# Side-chain edits in a minibinder against a GFA family protein

The starting design is an 85-residue helical minibinder directed at a GFA family protein from a Myxococcales bacterium. All structures and binding effects described here are computed, and none comes from experimental measurement.

Target sequence: MTNPDSSEPRTFHGGCHCGGLRVEADLSIEHPPHPHAAPIRCNCTFCRKRGAVTMMITPRDFRVVHDETETRYAPHPEIGYYAFCGRCGVHVYGAGHLAEVGGDFVSINIDVLEDVPREKVTVAVLDGRGETWSIVGSGPLLG

Starting binder sequence: GIKQVLKDFLGLSEKDAEKYKKRLMKVVEDSVKKGKSKSELVKALEKEIAKMLKEKNINPVLVYVMQGVLNLVMILRRIFKRLQQ

Here is the predicted structure of the unmutated complex.
């Protein structure tokens, strides 16, 4: 008899629409280990245009398992890049590096992942548009 | 803002957040005076933030800490750009 620990990571599989970029991510998505490790929706202009809800993880918890079509956009190349499928246009993940403070990180678009229990996921709203970069609200992952 | 991110993501008191905000703003202002690039600014900010994390015994590899640091860098890059005008 086992009690599932909902804070333990689960492996999720996903990718773009056409199959040209596929990934795996180990996430504690229902009960993040900290309120500010939760999935986030940033309200800045860039994030609103792509509609992304992302979760920050370390590279140890992330794998690209098929890469035919990865294309990168780096508006801030000193920090990192965003990866999307160049064939179908779907944003899949971002990656960055802050060498002096923690090193590498990945930001996974959770909406490309299969079998996410959406009704059990709370999303925090990060205020990039108002440039406070603070959490200004939260709500369920809809859809 | 800077203070709210320091409090929310790094768990700092209001007093410590005000102190560290001033230190980070000095890095930005000095970087403007010296004509540093955006890349040089980010490296300088990383070094100063690393010192702050050590002073407060904060583990830099926790994802919520990394998120807070990224947020600080985004704020401070924007201020840097404004001050260069």
């Amino acid at each position: 008899m086992t009690n599932p620990d909902s804070s333990e990571p689960r492996t999720f599989h996903g990718g773009c629409h056409c199959g040209g970029l596929r990934v795996e991510a180990d996430l504690s998505i229902e009960h993040p280990p900290h309120p500010h490790a939760a999935p986030i929706r940033c309200n800045c202009t860039f994030c609103r245009k792509r509609g992304a809800v992302t979760m920050m993880i370390t590279p140890r918890d992330f794998r690209v398992v098929h890469d035919e079509t990865e294309t990168r956009y780096a508006p801030h190349p000193e920090i990192g890049y965003y990866a999307f499928c160049g064939r179908c246009g779907v944003h899949v993940y971002g990656a960055g590096h802050l060498a002096e403070v923690g090193g590498d990180f990945v930001s996974i678009n959770i909406d490309v992942l299969e079998d996410v229990p959406r009704e059990k996921v709370t999303v925090a709203v990060l205020d990039g548009r108002g440039e406070t970069w603070s959490i200004v609200g939260s709500g369920p992952l809809l859809g | 803002g800077i203070k709210q991110v320091l409090k929310d993501f790094l768990g700092l008191s209001e007093k410590d957040a005000e102190k560290y905000k001033k230190r980070l703003m000095k890095v930005v202002e000095d970087s403007v005076k010296k004509g540093k690039s955006k890349s040089e600014l980010v490296k300088a900010l990383e070094k100063e933030i690393a010192k702050m994390l050590k002073e407060k015994n904060i583990n830099p590899v926790l994802v919520y800490v990394m998120q807070g640091v990224l947020n600080l860098v985004m704020i401070l890059r924007r201020i840097f750009k404004r001050l260069q005008q």

The binder's helix 4 lies across the target's strand residues Ile40, Met56, Phe105 and Leu126 and reaches loop residue Trp133. Its Arg77 forms a salt bridge with target Glu78, as do its Arg78 and Arg82 with target Glu131. Helix 1 meets target His36 and Trp133, while helix 3 rests against the target's Leu98–Val101 loop. Each design is built on, and compared with, the best so far, called the reference. Edits always name binder residues.

## 1. Asp8→Asn and Ala50→Asn

With Asp8→Asn and Ala50→Asn, the binder is predicted to grip the target less well. In helix 1, Asn8 keeps the backbone hydrogen bond to target His36 but no longer packs against it. In helix 3, Asn50 still touches target Glu100. Helix 4 loses contact with target Ile57, Ile79 and Leu126, suggesting a looser fit.

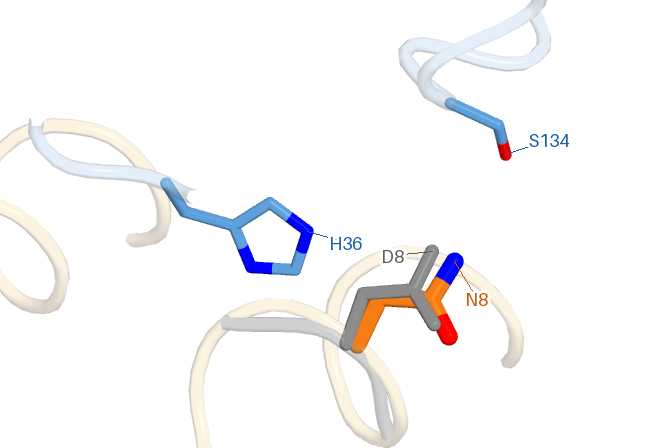
Asp8→Asn near target His36 and Ser134, with the old side chain gray, the new one orange and target residues blue. Throughout, dashed lines are the polar contacts of just the one model drawn; the text counts only contacts that most of the models share.

## 2. Ser39→Lys, Ile75→Lys and Arg77→Tyr

Carrying these edits, the modelled complex appears far less stable than the reference, and no reliable pose emerges. Ser39 only grazed target Glu78, but Ile75 lay against target Trp133, and Arg77 bonded to target His76 and Glu78. Charging a hydrophobic contact and removing a salt bridge could both contribute.

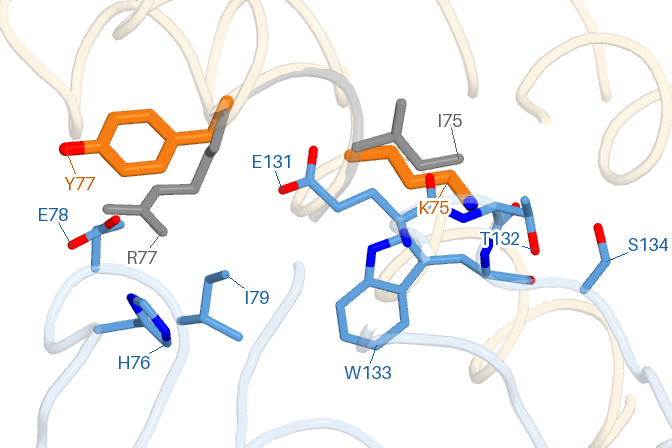
Ile75→Lys and Arg77→Tyr, laid onto the earlier pose, with target His76, Glu78 and Trp133.

## 3. Asp8→Ser, Asn71→Asp and Arg77→Asn

Together, these edits severely compromise predicted affinity, leaving the binder's placement uncertain. Asn71 hydrogen-bonded to the backbone of target Trp133 beside Leu126, a largely nonpolar setting that probably disfavors aspartate. Arg77's salt bridge is also forfeited, and Asp8's packing on target His36 is put at risk.

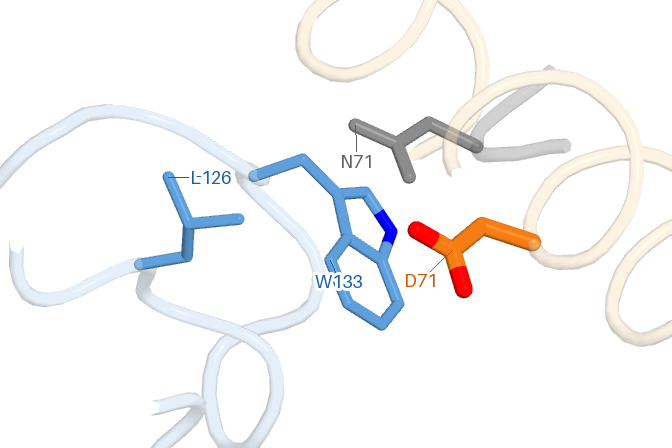
Asn71→Asp with target Leu126 and Trp133.

## 4. Lys47→Arg and Ala50→Ile

Once these helix 3 edits are made, the predicted interaction is undermined. Arg47 retains the contact with target Glu100, while Ile50 shifts from Glu100 to target Val101. Binder Ile49 loses Val101, so the bulkier side chain may displace a neighbor rather than add useful packing.

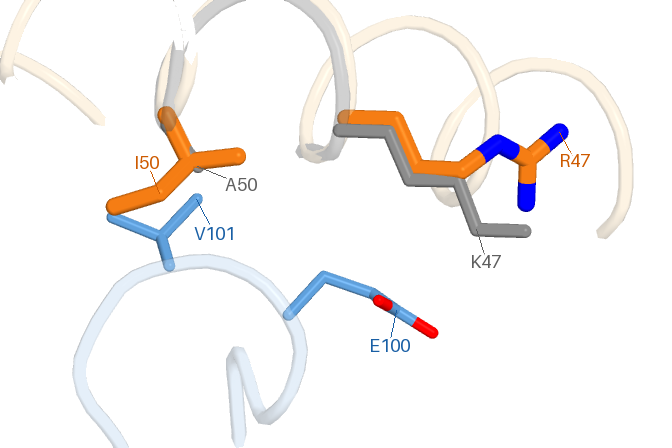
Ala50→Ile and Lys47→Arg with target Glu100 and Val101.

## 5. Leu53→Ile and Met66→Ile

With these edits, the binder is expected to hold the target about as well as the reference, which is retained. Ile53 settles against target Val101, and Ile66 adds target Met56 to its contact with Phe105. Binder Leu70 trades target Ile79 for Leu98. These hydrophobic exchanges seem to rearrange the packing without net benefit.

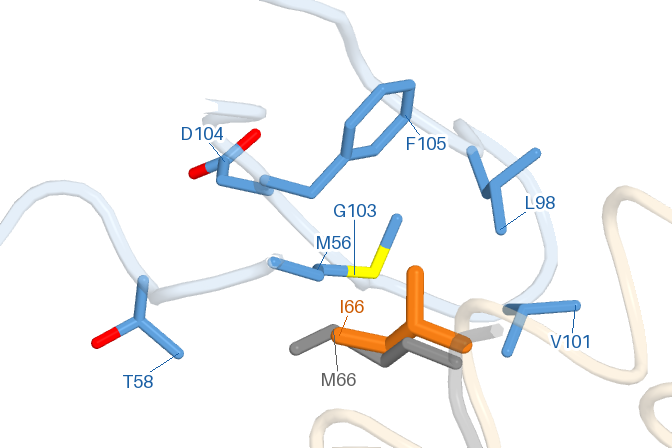
Met66→Ile with target Met56, Leu98 and Phe105.

## 6. Tyr64→Lys, Gln67→His and Leu70→Tyr

The complex carrying these helix 4 edits is computed to be much less stable, with no dependable binding mode. Tyr64 covered target His34, His36 and Ala37; Gln67 met target Ile40 and Met56; Leu70 met target Ile79 and Phe105. A new charge and rigid polar rings plausibly fit this surface poorly.

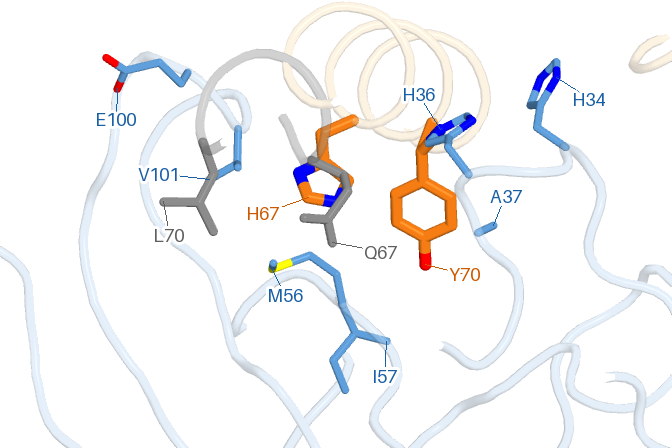
Gln67→His and Leu70→Tyr, shown with target residues including His36, Met56 and Ile57.

## 7. Gly1→Arg and Asp8→Phe

Introducing this pair sharply lowers predicted affinity, and the pose becomes unreliable. Gly1 made a backbone hydrogen bond with target Thr132, and Asp8 sat against target His36. Much larger side chains may prevent helix 1 from seating between these loops.

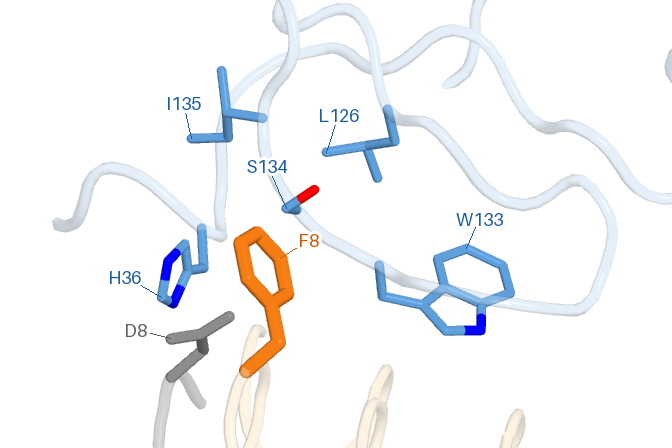
Asp8→Phe with target His36, Trp133 and Ile135.

## 8. Ala50→Gly, Tyr64→Met and Met74→Ala

After these edits, the modelled interaction is greatly weakened. Gly50 scarcely reaches target Glu100 and Val101, and Met64 keeps target His34 and His36 but loses Ala37. Ala74 still meets target Trp133, though with less surface to offer. Contacts with target Ile57, Ile79 and Ile135 also disappear. Thinner packing and glycine's poor helix propensity are possible causes.

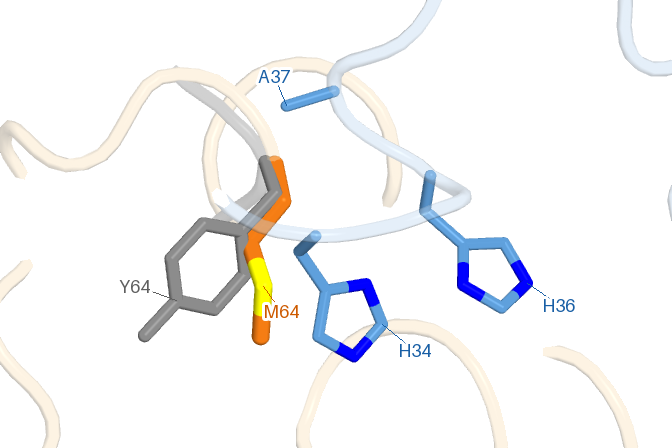
Tyr64→Met with target His34, His36 and Ala37.

## 9. Gln67→Ile and Met74→Phe

With this pair, the predicted grip is weaker. Ile67 keeps target Met56 but loses Ile40, while Phe74 extends from target Trp133 to His76 and Ile79. Binder Lys43 gains a salt bridge to target Glu100, but Met66 loses target Phe105. The peripheral gains apparently fail to offset poorer contact with the strands.

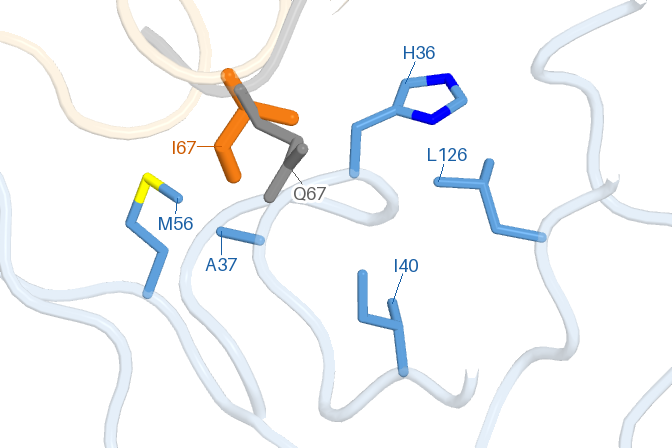
Gln67→Ile with target Ile40 and Met56.

## 10. Gly1→His and Leu70→Phe

Carrying these edits, the complex is predicted to be less stable than the reference. His1 touches target Thr132 but lacks glycine's backbone hydrogen bond. Phe70 meets the same target residues as leucine, Ile79 and Phe105, so the larger ring finds no new partner. Either edit could be responsible.

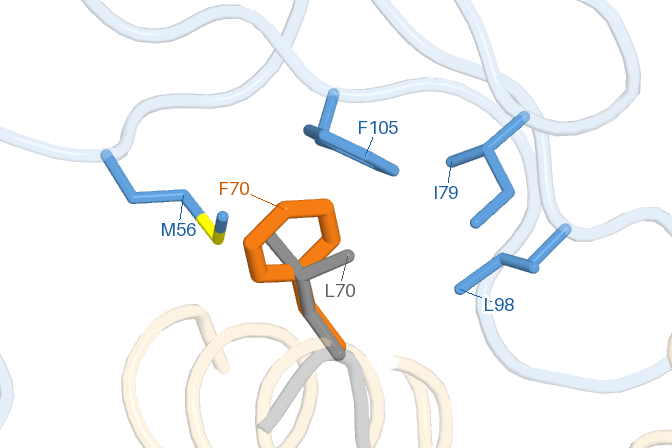
Leu70→Phe with target Ile79 and Phe105.

## 11. Phe9→Ser, Tyr64→Lys and Arg78→His

This combination gives a far lower computed affinity and no trustworthy pose. Phe9 and Tyr64 both lay against target His36, with Phe9 also reaching target Ile135, and both aromatic rings are now gone. Histidine, shorter and mostly neutral, is unlikely to preserve Arg78's salt bridge with target Glu131.

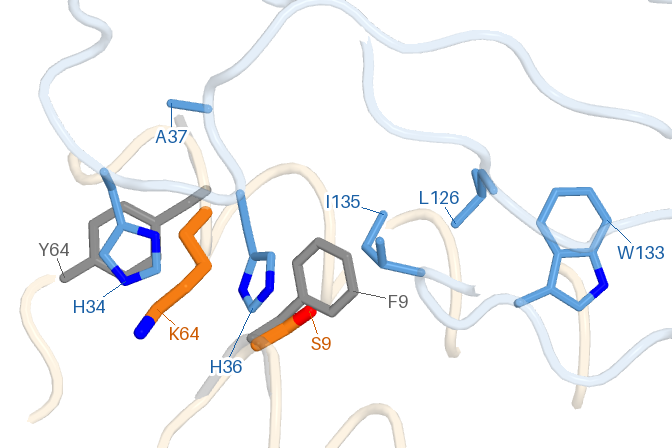
Tyr64→Lys and Phe9→Ser, laid onto the earlier pose, with target His34, His36 and Ile135.

## 12. Phe9→Glu and Val73→Leu

Once these edits are made, the predicted interaction deteriorates badly, and the binder cannot be placed with confidence. Val73 only brushed target Ile79, and leucine is a conservative replacement. Glu9 is the likelier cause, putting a charge where a ring packed against target His36 and Ile135.

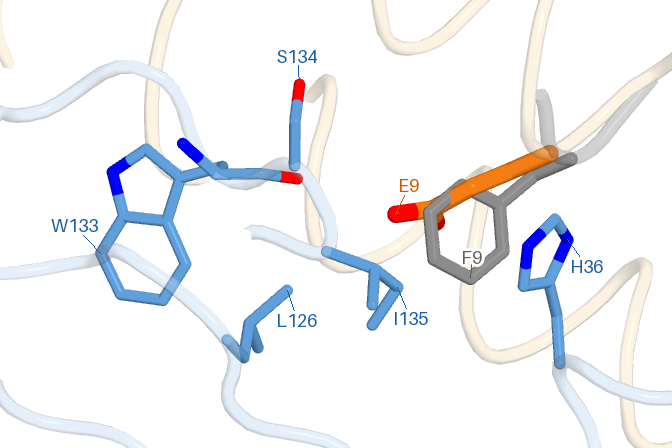
Phe9→Glu, laid onto the earlier pose, with target His36 and Ile135.

## 13. Phe9→Leu, Ile49→Arg and Ala50→Met

With these edits, the binder is predicted to grip far less well, again without a credible pose. Leu9 stays hydrophobic but lacks a flat face for target His36. Arg49 brings charge to a nonpolar contact with target Val101, and Met50 adds bulk beside target Glu100. Their effects cannot be separated.

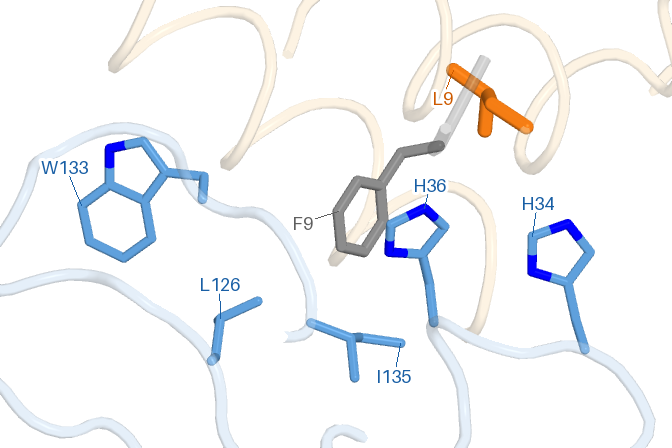
Phe9→Leu with target His36 and Ile135.

## 14. Glu46→Ile and Tyr64→Asn

Carrying this pair, the modelled complex appears more stable, and the design becomes the reference. Ile46 keeps target Leu98 while giving up hydrogen bonds to the backbone of target Ala99 and Glu100. It may suit Leu98 better, and it removes a negative charge near Glu100. Asn64 retains target His34 and His36, while binder Val63 takes over target Ala37.

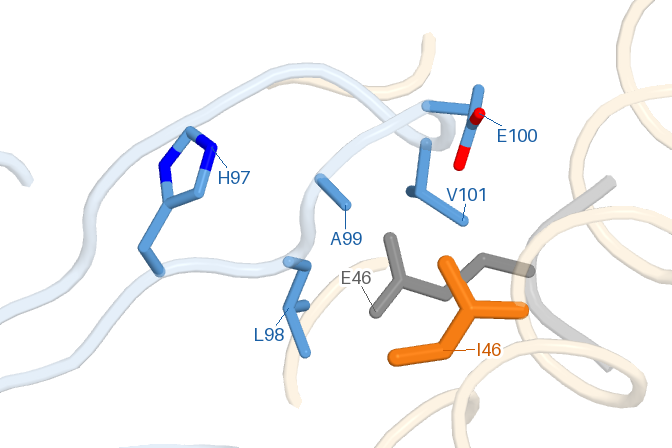
Glu46→Ile with target Leu98, Ala99 and Glu100.

## 15. Gln67→Tyr, Leu70→Phe and Arg82→Tyr

In the new reference, these edits drastically reduce predicted affinity and leave the pose unresolved. Aromatic rings may crowd target Met56 and Phe105, which Gln67 and Leu70 respectively touched. Tyr82 also cannot reproduce arginine's salt bridge with target Glu131.

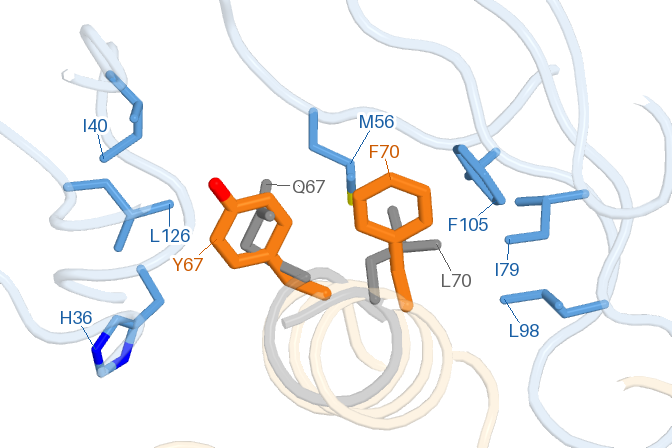
Gln67→Tyr and Leu70→Phe with target Met56 and Phe105.

## 16. Val5→Phe and Lys47→Gln

After these edits, the computed interaction is strongly undermined. Phe5 still meets target Trp133, while Gln47 largely withdraws from target Glu100. Binder Gly1 and Asp8 lose their hydrogen bonds to target Thr132 and His36, suggesting that the ring pushes helix 1 aside. New contacts with target Gly102 do not compensate.

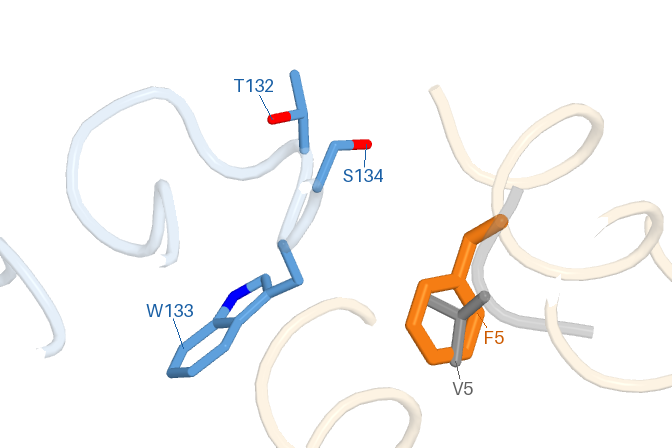
Val5→Phe with target Thr132, Trp133 and Ser134.

## 17. Lys54→Arg, Val61→Gln and Val69→Ala

With these edits, the binder is predicted to grip better, and all are carried into the reference. Position 54 makes no persistent target contact before or after, and loop position 61 merely skims the target, at Gly102 instead of Thr58. Ala69 meets target Val101 where valine met Leu98. The smaller side chain may let that loop approach, since binder Pro60 gains a backbone hydrogen bond with target Gly102. Binder Gly1 also gains one to target Ser134.

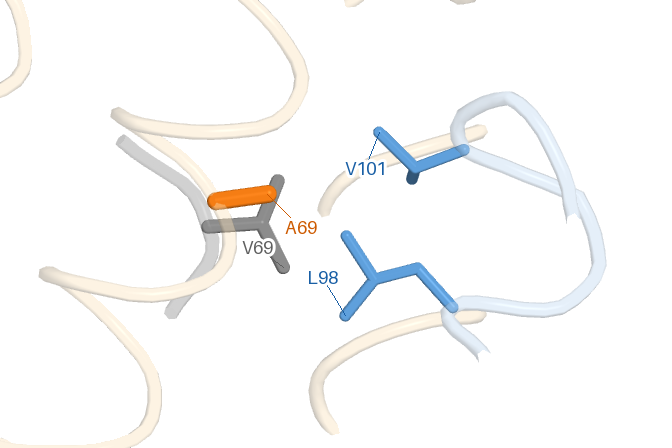
Val69→Ala with target Leu98 and Val101.

## 18. Gln4→Asn, Asn64→Tyr and Asn71→Leu

Carrying these edits, the complex is expected to be about as stable as the reference, which stands. Asn4 replaces packing on target Ser134 with hydrogen bonds to it and to the Thr132 backbone. Tyr64 regains target Ala37. Leu71 still packs against target Leu126 and Trp133 but loses the hydrogen bond. Gains and losses may cancel.

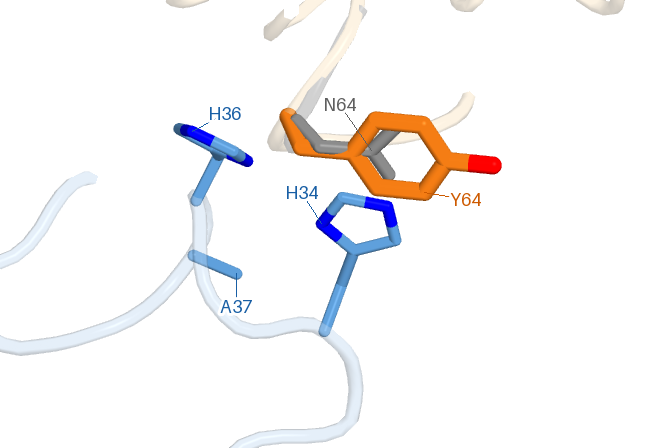
Asn64→Tyr with target His34, His36 and Ala37.

## 19. Ile46→Gln and Ile75→Gln

Introduced together, these edits compromise predicted affinity. Gln46 restores hydrogen bonds to the backbone of target Ala99 and Glu100. Gln75 stays against target Trp133 and bonds to the Glu131 backbone. Binder Leu53, however, loses target Val101. The new bonds probably fail to repay the cost of replacing hydrophobic packing with amides that must shed water.

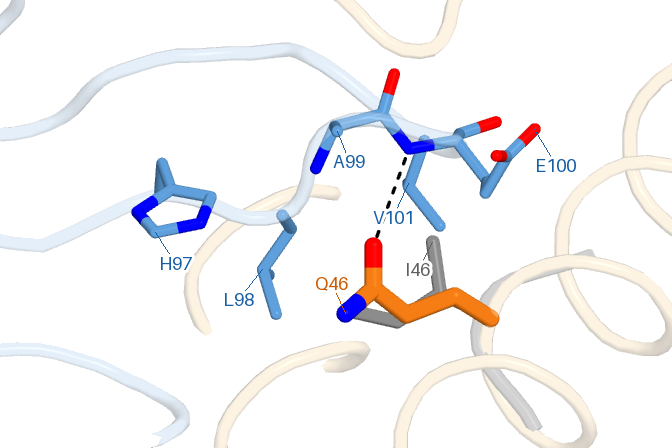
Ile46→Gln with target Leu98, Ala99 and Glu100.

## The best design and what the predictions favor

Design 17 is the best overall, combining Glu46→Ile, Lys54→Arg, Val61→Gln, Tyr64→Asn and Val69→Ala. It is predicted to bind far better than the starting design, with a confidently modelled interface.

Final binder sequence: GIKQVLKDFLGLSEKDAEKYKKRLMKVVEDSVKKGKSKSELVKALIKEIAKMLREKNINPQLVNVMQGALNLVMILRRIFKRLQQ

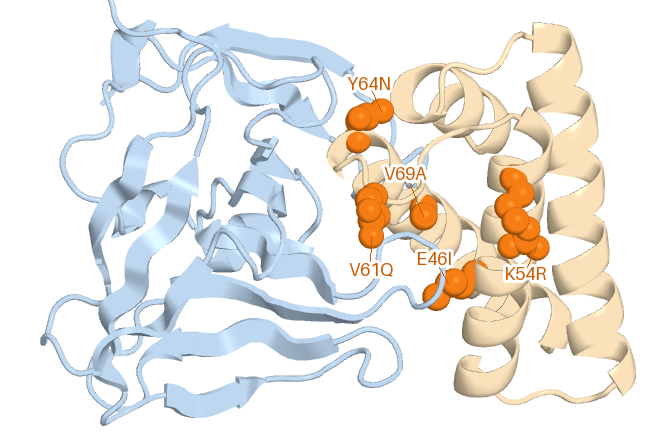
The final complex, with the target pale blue, the binder pale orange and side chains that differ from the start as orange spheres.

Because every design changes several residues, preferences at single positions remain inferences. The predictions favor a closely fitted helix 4, with methionine or isoleucine at 66, Gln67 and Leu70 against target Met56, Ile40 and Phe105. Target Trp133 is best served by Val5, Met74 and Ile75, with uncharged asparagine or leucine at 71. At target His36, the favored partners are Asp8, Phe9 and asparagine or tyrosine at 64.

Along the target's Leu98–Gly102 loop, the predictions prefer hydrophobic Ile46 and Ile49 with small alanines at 50 and 69. Arginines at 77, 78 and 82 complement target Glu78 and Glu131, and Gly1 suits the backbone contact with target Thr132.

The changes to avoid are charges in hydrophobic contacts, added bulk at binder positions 5, 8, 50, 67 and 70, loss of Phe9 or the salt-bridging arginines, and hydrogen bonds gained at the expense of well-fitted nonpolar packing.